Biochemist: The target is a DUF5085 domain-containing protein from Listeria: MIVENRELTLNNVIGKNYIVEPKDLFLFLEAFRDDLKQVGLTIIGRVVVAIESPLNAESYSIEILAEIDKSTIDKVEGAKFQSYYSVKNLIHTRASGDLEKNLPAAFDEIIEYMEVNRRNICTPVFNVLNSIENMPYVEVYVGLDPYDK

The starting nanobody is: EVQLVESGGGVVQPGGSLRLSCAASGFTFEKSYFYWYRQAAGIERELIASIATNGYTSYVDSVKGRFTISRDNSENTMYLQMNSLRAEDTGLYYCAALVIEPGSGGVYRARLYWGQGTLVTVSS

Folding the sequences together gives this model.
């Protein structure tokens, strides 16, 4: 289930930072897509929820990253644009089916992996949103510190 | 303090109509997204209608053509017009608001707030 030595690379990404409760996350993502349309931007690629707070927190500090249809943009309040975004040396797992149940289970799997291997998170926890045949799934990536304690 | 107060629920015969209202206070109404959810007994709360800041609406298939969500930014009130009601529409109806507030350092807080719910019973 956990796979090591993975990379996440995004192109033409707009990012915005939020504080959100975990239970509200998926509804909020629909509002986020609509917000981008209102400023003339269309998501054409991946949407990534980067959790920057502990996975067991009552509120998540997040950055939402979306690959958009433009390679340059005018300034958008509260947002930053990056033509290139890359993170290496990630572990990876996947949540599918009932995401309300299975995404927290994937986070628990990562926490257990950290405890067994005595490693700590050193990146955000990246949640890459996907679907196959209208079946949602999430690819979860995170960087852990090197083995040294 | 964010407040959402539903009204307009009641008992109605199949084929009848009701109009629900959601009065909002404590946040910037025109910059918020609004939703109606319903919860039938023994079932999880389900999203049935949404309305964006620009007035764009979305509905689940089971209510399309029968229900209309609307907003009045001058009155800080959201509405759900329910026509051609069916027994399966019976349930507790909640309004909800996704409130996005700017914070320091370019960070926004996005939080979904809920009303207390108003009961709709469709019974012959």
């Amino acid at each position: 289930m956990i796979v090591e030595n993975r990379e996440l690379t995004l192109n033409n990404v707009i990012g915005k930072n939020y504080i959100v409760e975990p239970k509200d996350l998926f509804l909020f993502l629909e509002a986020f897509r609509d917000d981008l349309k209102q400023v003339g931007l269309t998501i054409i690629g991946r949407v990534v929820v980067a959790i920057e707070s502990p996975l067991n927190a009552e509120s998540y500090s997040i950055e939402i990253l979306a690959e958009i249809d433009k390679s340059t943009i005018d300034k958008v309040e509260g947002a930053k644009f990056q033509s290139y975004y890359s993170v290496k040396n990630l572990i990876h797992t996947r949540a599918s089916g009932d995401l309300e149940k299975n995404l927290p289970a994937a986070f628990d799997e990562i926490i257990e992996y950290m405890e067994v291997n005595r490693r700590n998170i050193c990146t955000p926890v990246f949640n890459v949103l996907n679907s196959i045949e209208n079946m949602p799934y999430v690819e979860v990536y995170v960087g852990l510190d090197p083995y040294d304690k | 303090e964010v407040q959402l107060v539903e009204s307009g629920g009641g008992v109605v015969q199949p084929g009848g109509s009701l109009r629900l209202s959601c009065a909002a206070s404590g946040f910037t109404f025109e910059k918020s997204y609004f939703y109606w959810y319903r919860q039938a007994a023994g079932i999880e709360r389900e999203l049935i209608a949404s309305i964006a800041t620009n007035g764009y609406t979305s509905y689940v298939d089971s209510v399309k053509g029968r229900f209309t969500i609307s907003r009045d930014n001058s009155e800080n009130t959201m509405y759900l017009q329910m026509n051609s009601l069916r027994a399966e529409d019976t349930g507790l109806y909640y309004c909800a608001a996704l409130v996005i507030e700017p914070g320091s350092g370019g960070v926004y807080r996005a939080r979904l707030y809920w009303g207390q719910g108003t009961l709709v019973t469709v019974s012959s």

Structural biologist: All the structures and outcomes here are computed predictions, with no experimental test behind them.

Biochemist: Numbering each chain sequentially, what does the binder edit L112M in CDR3 do?

Structural biologist: The variant is predicted to bind more weakly than the starting design. L112 rests against the target's helical residues D24 and L27, and its backbone hydrogen-bonds to D24. With methionine, the binder cannot be placed reliably. A flexible, unbranched chain may fit that surface less well than leucine.

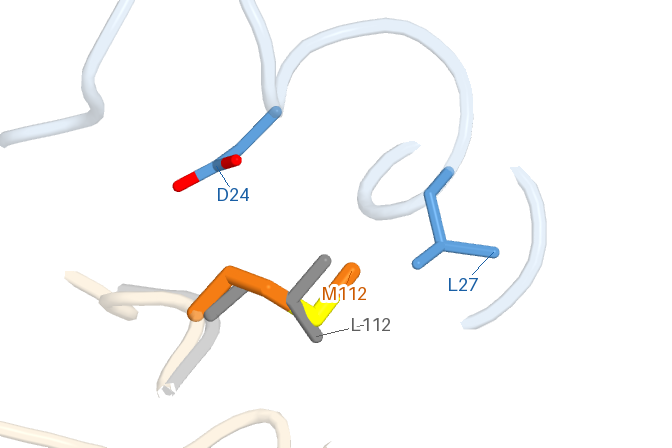
L112M overlaid on the earlier pose near target D24 and L27, with the old side chain gray, the new one orange and target residues blue. Dashes in these pictures mark polar contacts in a single prediction; the description keeps to bonds found in a majority of the models.

Biochemist: What about L98I, also in CDR3?

Structural biologist: It too is predicted to bind more weakly. L98 lies against target F28, while the isoleucine variant has no dependable pose. The side chains are equal in size and both hydrophobic, so shape is the likely issue: isoleucine branches closer to the backbone.

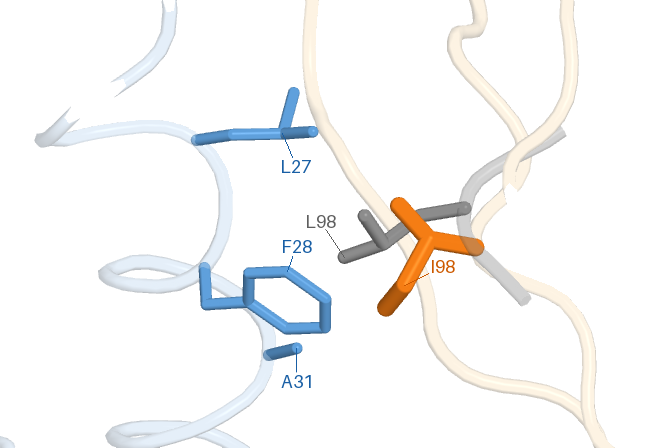
L98I with target L27, F28 and A31.

Biochemist: And R109F, further along that loop?

Structural biologist: This variant is predicted to bind more weakly, so the starting design remains the running best. R109 leans on I19 in a target strand. Phenylalanine might seem a natural partner for isoleucine, but the modelled complex becomes too uncertain to show why it fares worse.

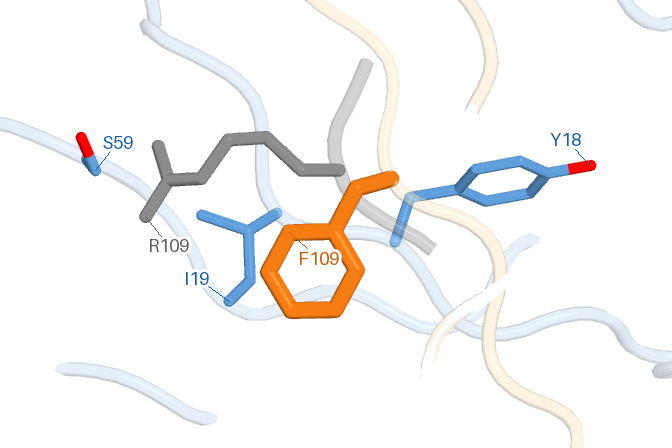
R109F superimposed on the earlier pose, beside target Y18, I19 and S59.

Biochemist: How does N54S in CDR2 fare?

Structural biologist: It is predicted to bind more tightly and becomes the running best. Asparagine only grazes D34 and Q38 on the target's helical surface. Serine hydrogen-bonds to D34 and sits against Q38, probably because its short reach puts the hydroxyl at a suitable distance from the carboxylate. The gain comes despite a lost backbone hydrogen bond between binder Y108 and target N17.

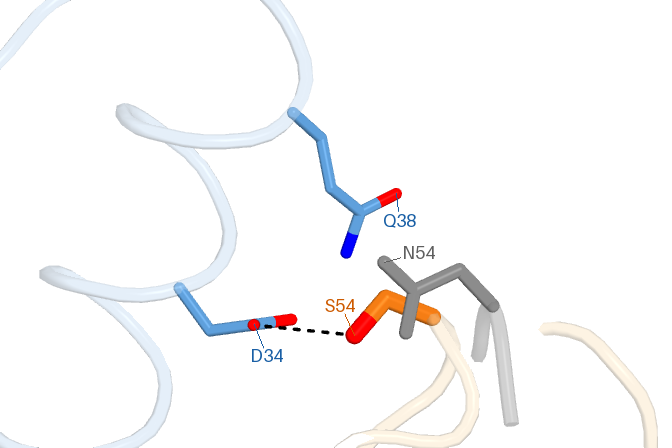
N54S with target D34 and Q38.

Biochemist: With S54 carried forward, what happens with Y108I in CDR3?

Structural biologist: The binder is predicted to bind far more weakly. Y108 lies against target Y18 and makes a backbone hydrogen bond with target I19. Isoleucine leaves no trustworthy binding arrangement, which suggests that a short, branched hydrocarbon cannot replace the flat ring.

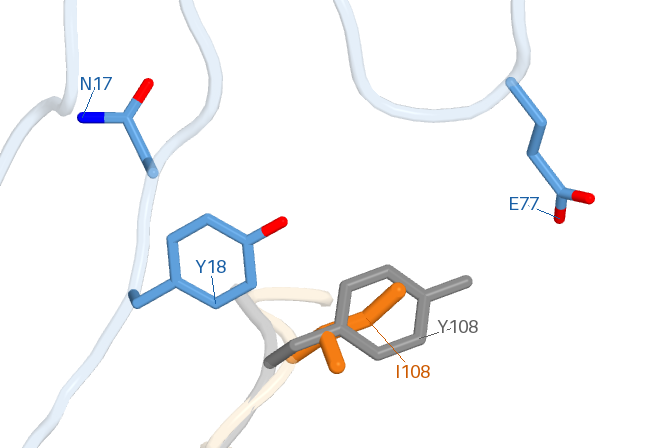
Y108I laid over the earlier pose, with target N17, Y18 and E77.

Biochemist: What does I100W do in the same loop?

Structural biologist: That variant is also predicted to bind far more weakly. I100 joins binder L98 in contacting target F28. With tryptophan the binder's placement is uncertain, and I suspect there is too little room for an indole ring.

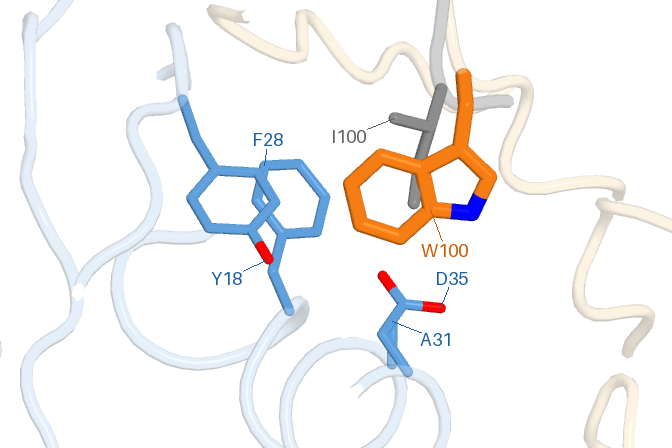
I100W among target Y18, F28, A31 and D35.

Biochemist: Back in CDR2, what about T53A?

Structural biologist: With alanine, the design is predicted to bind more tightly, so the edit is kept. Threonine's hydrogen bond to target Q38 disappears, and alanine only brushes target D34 and Q38. However, binder S54 gains a backbone hydrogen bond to D34, and binder Y108 recovers its backbone bond with target N17. The smaller residue may let the rest of the interface settle better.

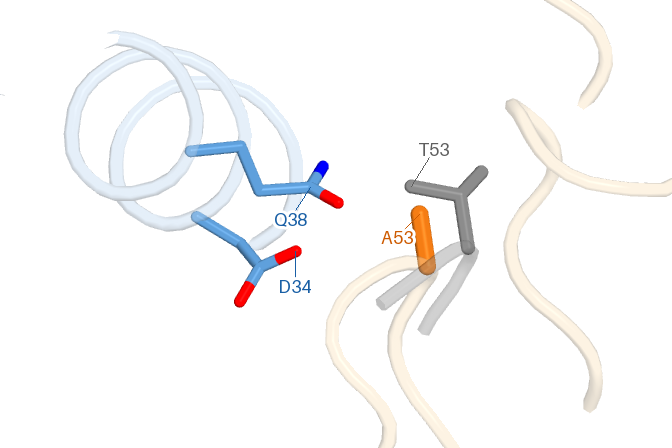
T53A beside target D34 and Q38.

Biochemist: On that background, how does R109L in CDR3 compare?

Structural biologist: It is predicted to bind much more weakly. Arginine contacts target I19, whereas leucine yields no reliable complex. Both phenylalanine and leucine lose here, so arginine's charge or tolerance of solvent may matter, although the contacts do not establish that.

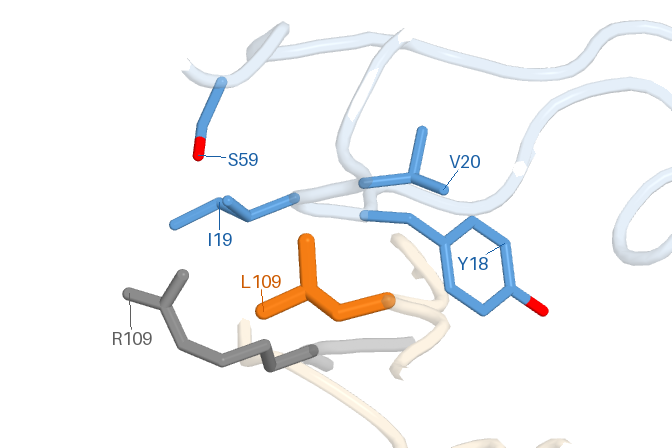
R109L overlaid on the earlier pose, with target Y18, I19, V20 and S59.

Biochemist: And S54K in CDR2?

Structural biologist: The lysine variant is predicted to bind far more weakly. S54 hydrogen-bonds to target D34 through both backbone and side chain, and touches target Q38. Lysine could in principle pair with aspartate, but no convincing pose emerges. Since serine also beats asparagine, short reach seems more useful here than opposite charge.

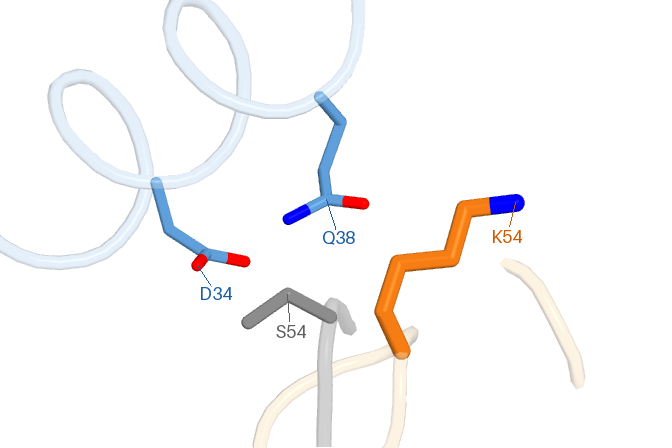
S54K with target D34 and Q38.

Biochemist: What is the effect of R111S in CDR3?

Structural biologist: This one is predicted to bind far more weakly as well. R111 only skims target E21 and D24, yet with serine the binder's position becomes uncertain. Such light contact does not explain so large a loss, though longer-range attraction to those acidic residues might contribute.

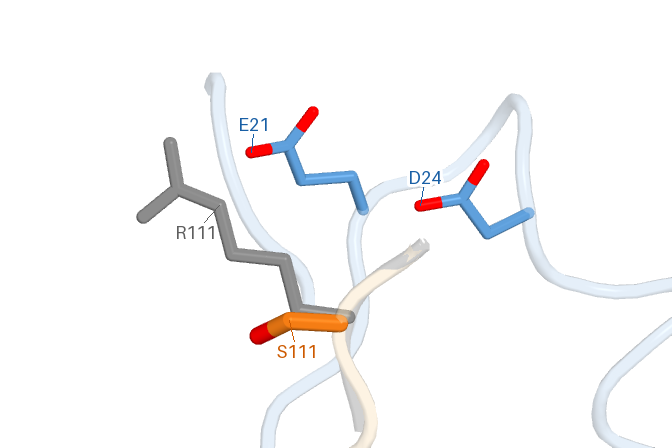
R111S superimposed on the earlier pose, near target E21 and D24.

Biochemist: Returning to binder position 108, what about Y108M?

Structural biologist: The design is predicted to bind much more weakly. In the running best, Y108 pairs its backbone with target N17 and I19 while resting on target Y18. Methionine, like isoleucine, gives no dependable pose, so hydrophobicity alone appears insufficient against this strand.

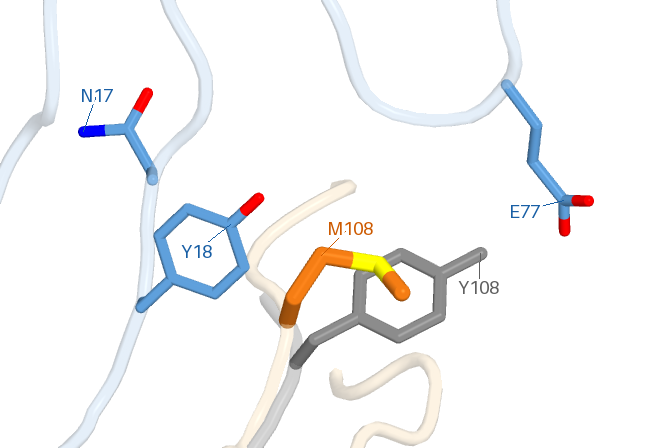
Y108M with target N17, Y18 and E77.

Biochemist: What does G103L do in CDR3?

Structural biologist: It is predicted to bind more tightly and is carried forward. Glycine has no consistent contact with the target, and leucine just reaches target I19. Meanwhile, binder Y108 gains contact with target K16, and binder R109 stops resting on I19. Leucine's own contact seems too light to explain the gain, so replacing a flexible glycine may instead favor a useful loop shape.

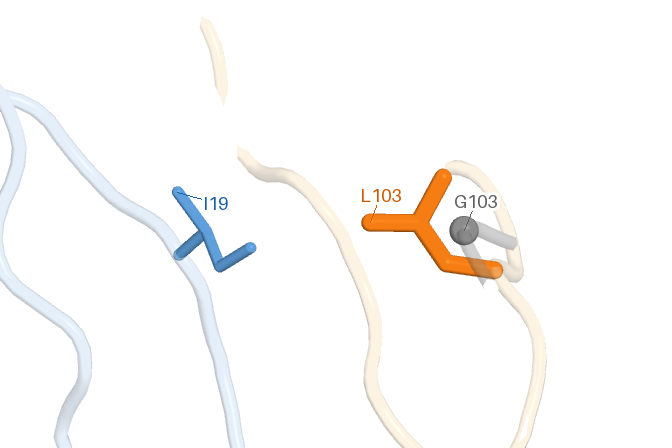
G103L near target I19.

Biochemist: And G106Q, at another glycine in that loop?

Structural biologist: Predicted binding is about the same, so the running best keeps G106. Glycine grazes target N17 and G78, while glutamine settles against G78 in a target loop. That added contact may only repay the cost of restraining a flexible polar side chain.

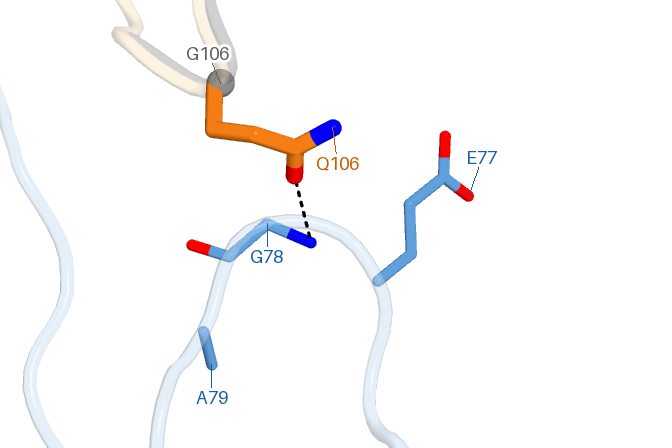
G106Q with target E77, G78 and A79.

Biochemist: How does Y108R fare?

Structural biologist: The arginine variant is predicted to bind more weakly. It keeps the backbone bonds to target N17 and I19 and the contact with Y18. But tyrosine's packing against target K16 and G78 is lost, and a positive charge now sits near K16. Repulsion and poorer packing plausibly both contribute.

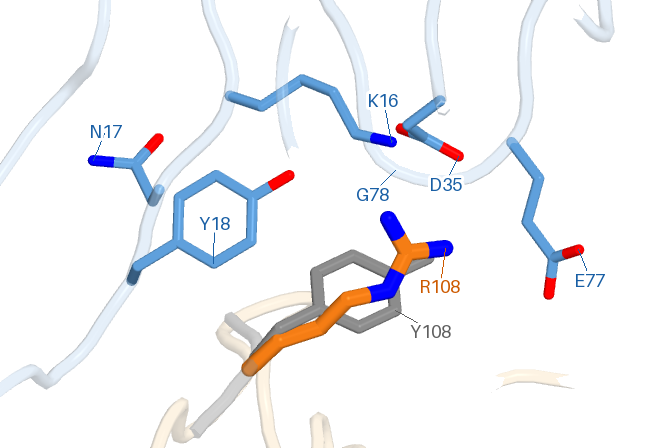
Y108R among target K16, N17, Y18, D35, E77 and G78.

Biochemist: What about A110W, two residues along?

Structural biologist: It is predicted to bind far more weakly. A110 shares a backbone hydrogen bond with target I19 and tucks against target V20 and F28, where strand and helix meet. The tryptophan variant cannot be positioned with confidence, probably because its bulk prevents the close approach that backbone pairing needs.

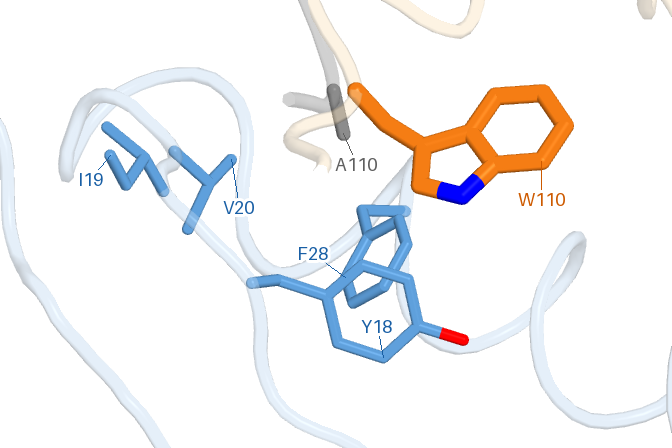
A110W laid over the earlier pose, with target Y18, I19, V20 and F28.

Biochemist: And Y108F?

Structural biologist: This variant is predicted to bind more tightly and becomes the running best. Phenylalanine preserves the backbone bonds to target N17 and I19 and the packing against K16, Y18 and G78, and adds contact with target E77. Elsewhere, binder L112 trades its backbone hydrogen bond to target D24 for packing against it. Together with the isoleucine, methionine and arginine results, this suggests the site favors an aromatic ring, which fits better without the hydroxyl.

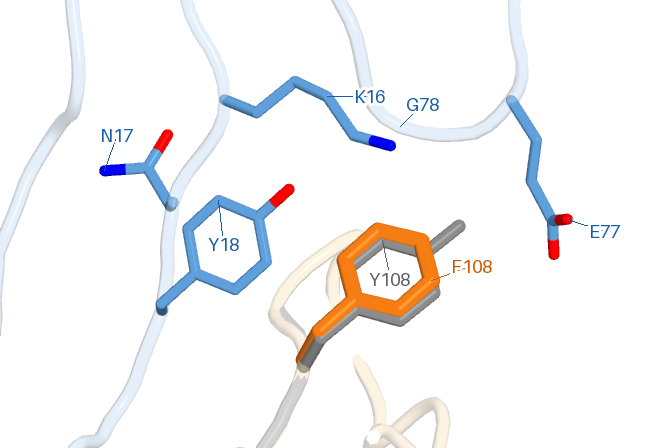
Y108F with target K16, N17, Y18, E77 and G78.

Biochemist: What happens with L98F, near the start of CDR3?

Structural biologist: The binder is predicted to bind far more weakly, so leucine stays. Leucine contacts target F28, and phenylalanine reaches target D24 and A31 as well. However, binder Y33 loses its hydrogen bond to the backbone of target D35, and binder S54 no longer rests on target Q38. The larger ring may gain local contact by nudging CDR1 and CDR2 out of position.

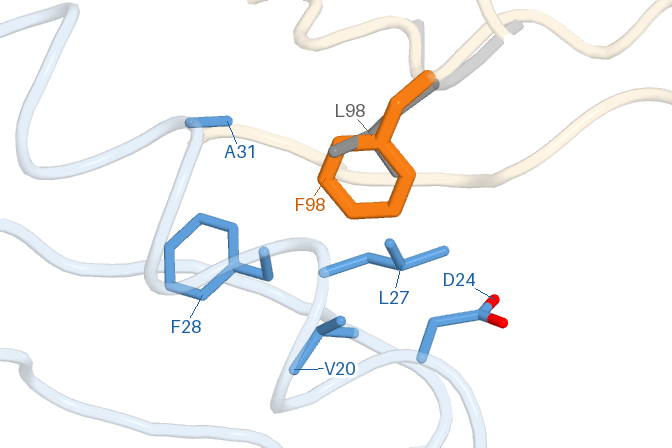
L98F among target V20, D24, L27, F28 and A31.

Biochemist: Which design is best overall?

Structural biologist: The one carrying T53A/N54S/G103L/Y108F. It has a confidently modelled interface and is predicted to bind far more tightly than the starting design. Its sequence is: EVQLVESGGGVVQPGGSLRLSCAASGFTFEKSYFYWYRQAAGIERELIASIAASGYTSYVDSVKGRFTISRDNSENTMYLQMNSLRAEDTGLYYCAALVIEPLSGGVFRARLYWGQGTLVTVSS

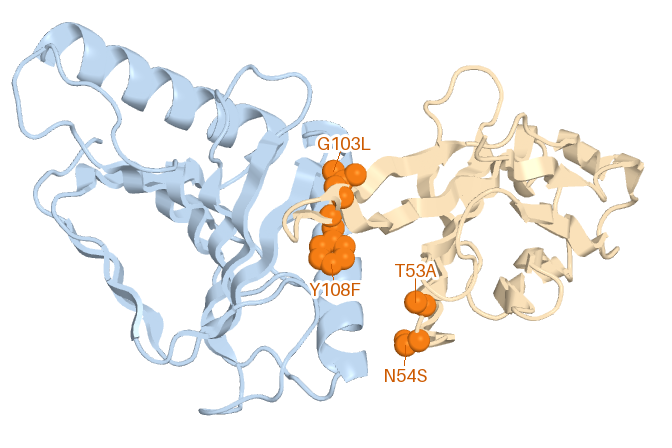
The whole final complex, with the target pale blue, the binder pale orange and the side chains that differ from the start as orange spheres.

Biochemist: So what does this target want from a binder?

Structural biologist: The predictions favor a CDR3 that lies along the target's strand. Binder F108 pairs its backbone with target N17 and I19, binder A110 pairs with I19, and binder V107 packs alongside. Position 108 does best with an aromatic ring, preferably phenylalanine, and position 110 appears to need a small side chain. Leucine is favored over glycine at binder position 103, perhaps for loop shape.

On the helical surface, the models favor closely fitted hydrophobic residues: binder L98 and I100 against target F28, and binder Y35 and L112 against target L27. The polar stretch around target D34 and Q38 suits small binder residues, alanine at 53 and a hydrogen-bonding serine at 54. Binder Y33 hydrogen-bonds to target D34 and the backbone of A31 and D35, and binder A52 rests on D34, though no variant probes either position.

The predictions argue against large rings at binder positions 98, 100 and 110, isoleucine or methionine at 108, positive charge beside target K16, and lysine at binder position 54. They also favor keeping binder R109 and R111 despite their modest contacts. Even L98I and L112M are predicted to bind more weakly, so matching this surface seems to take the right shape as well as the right chemistry.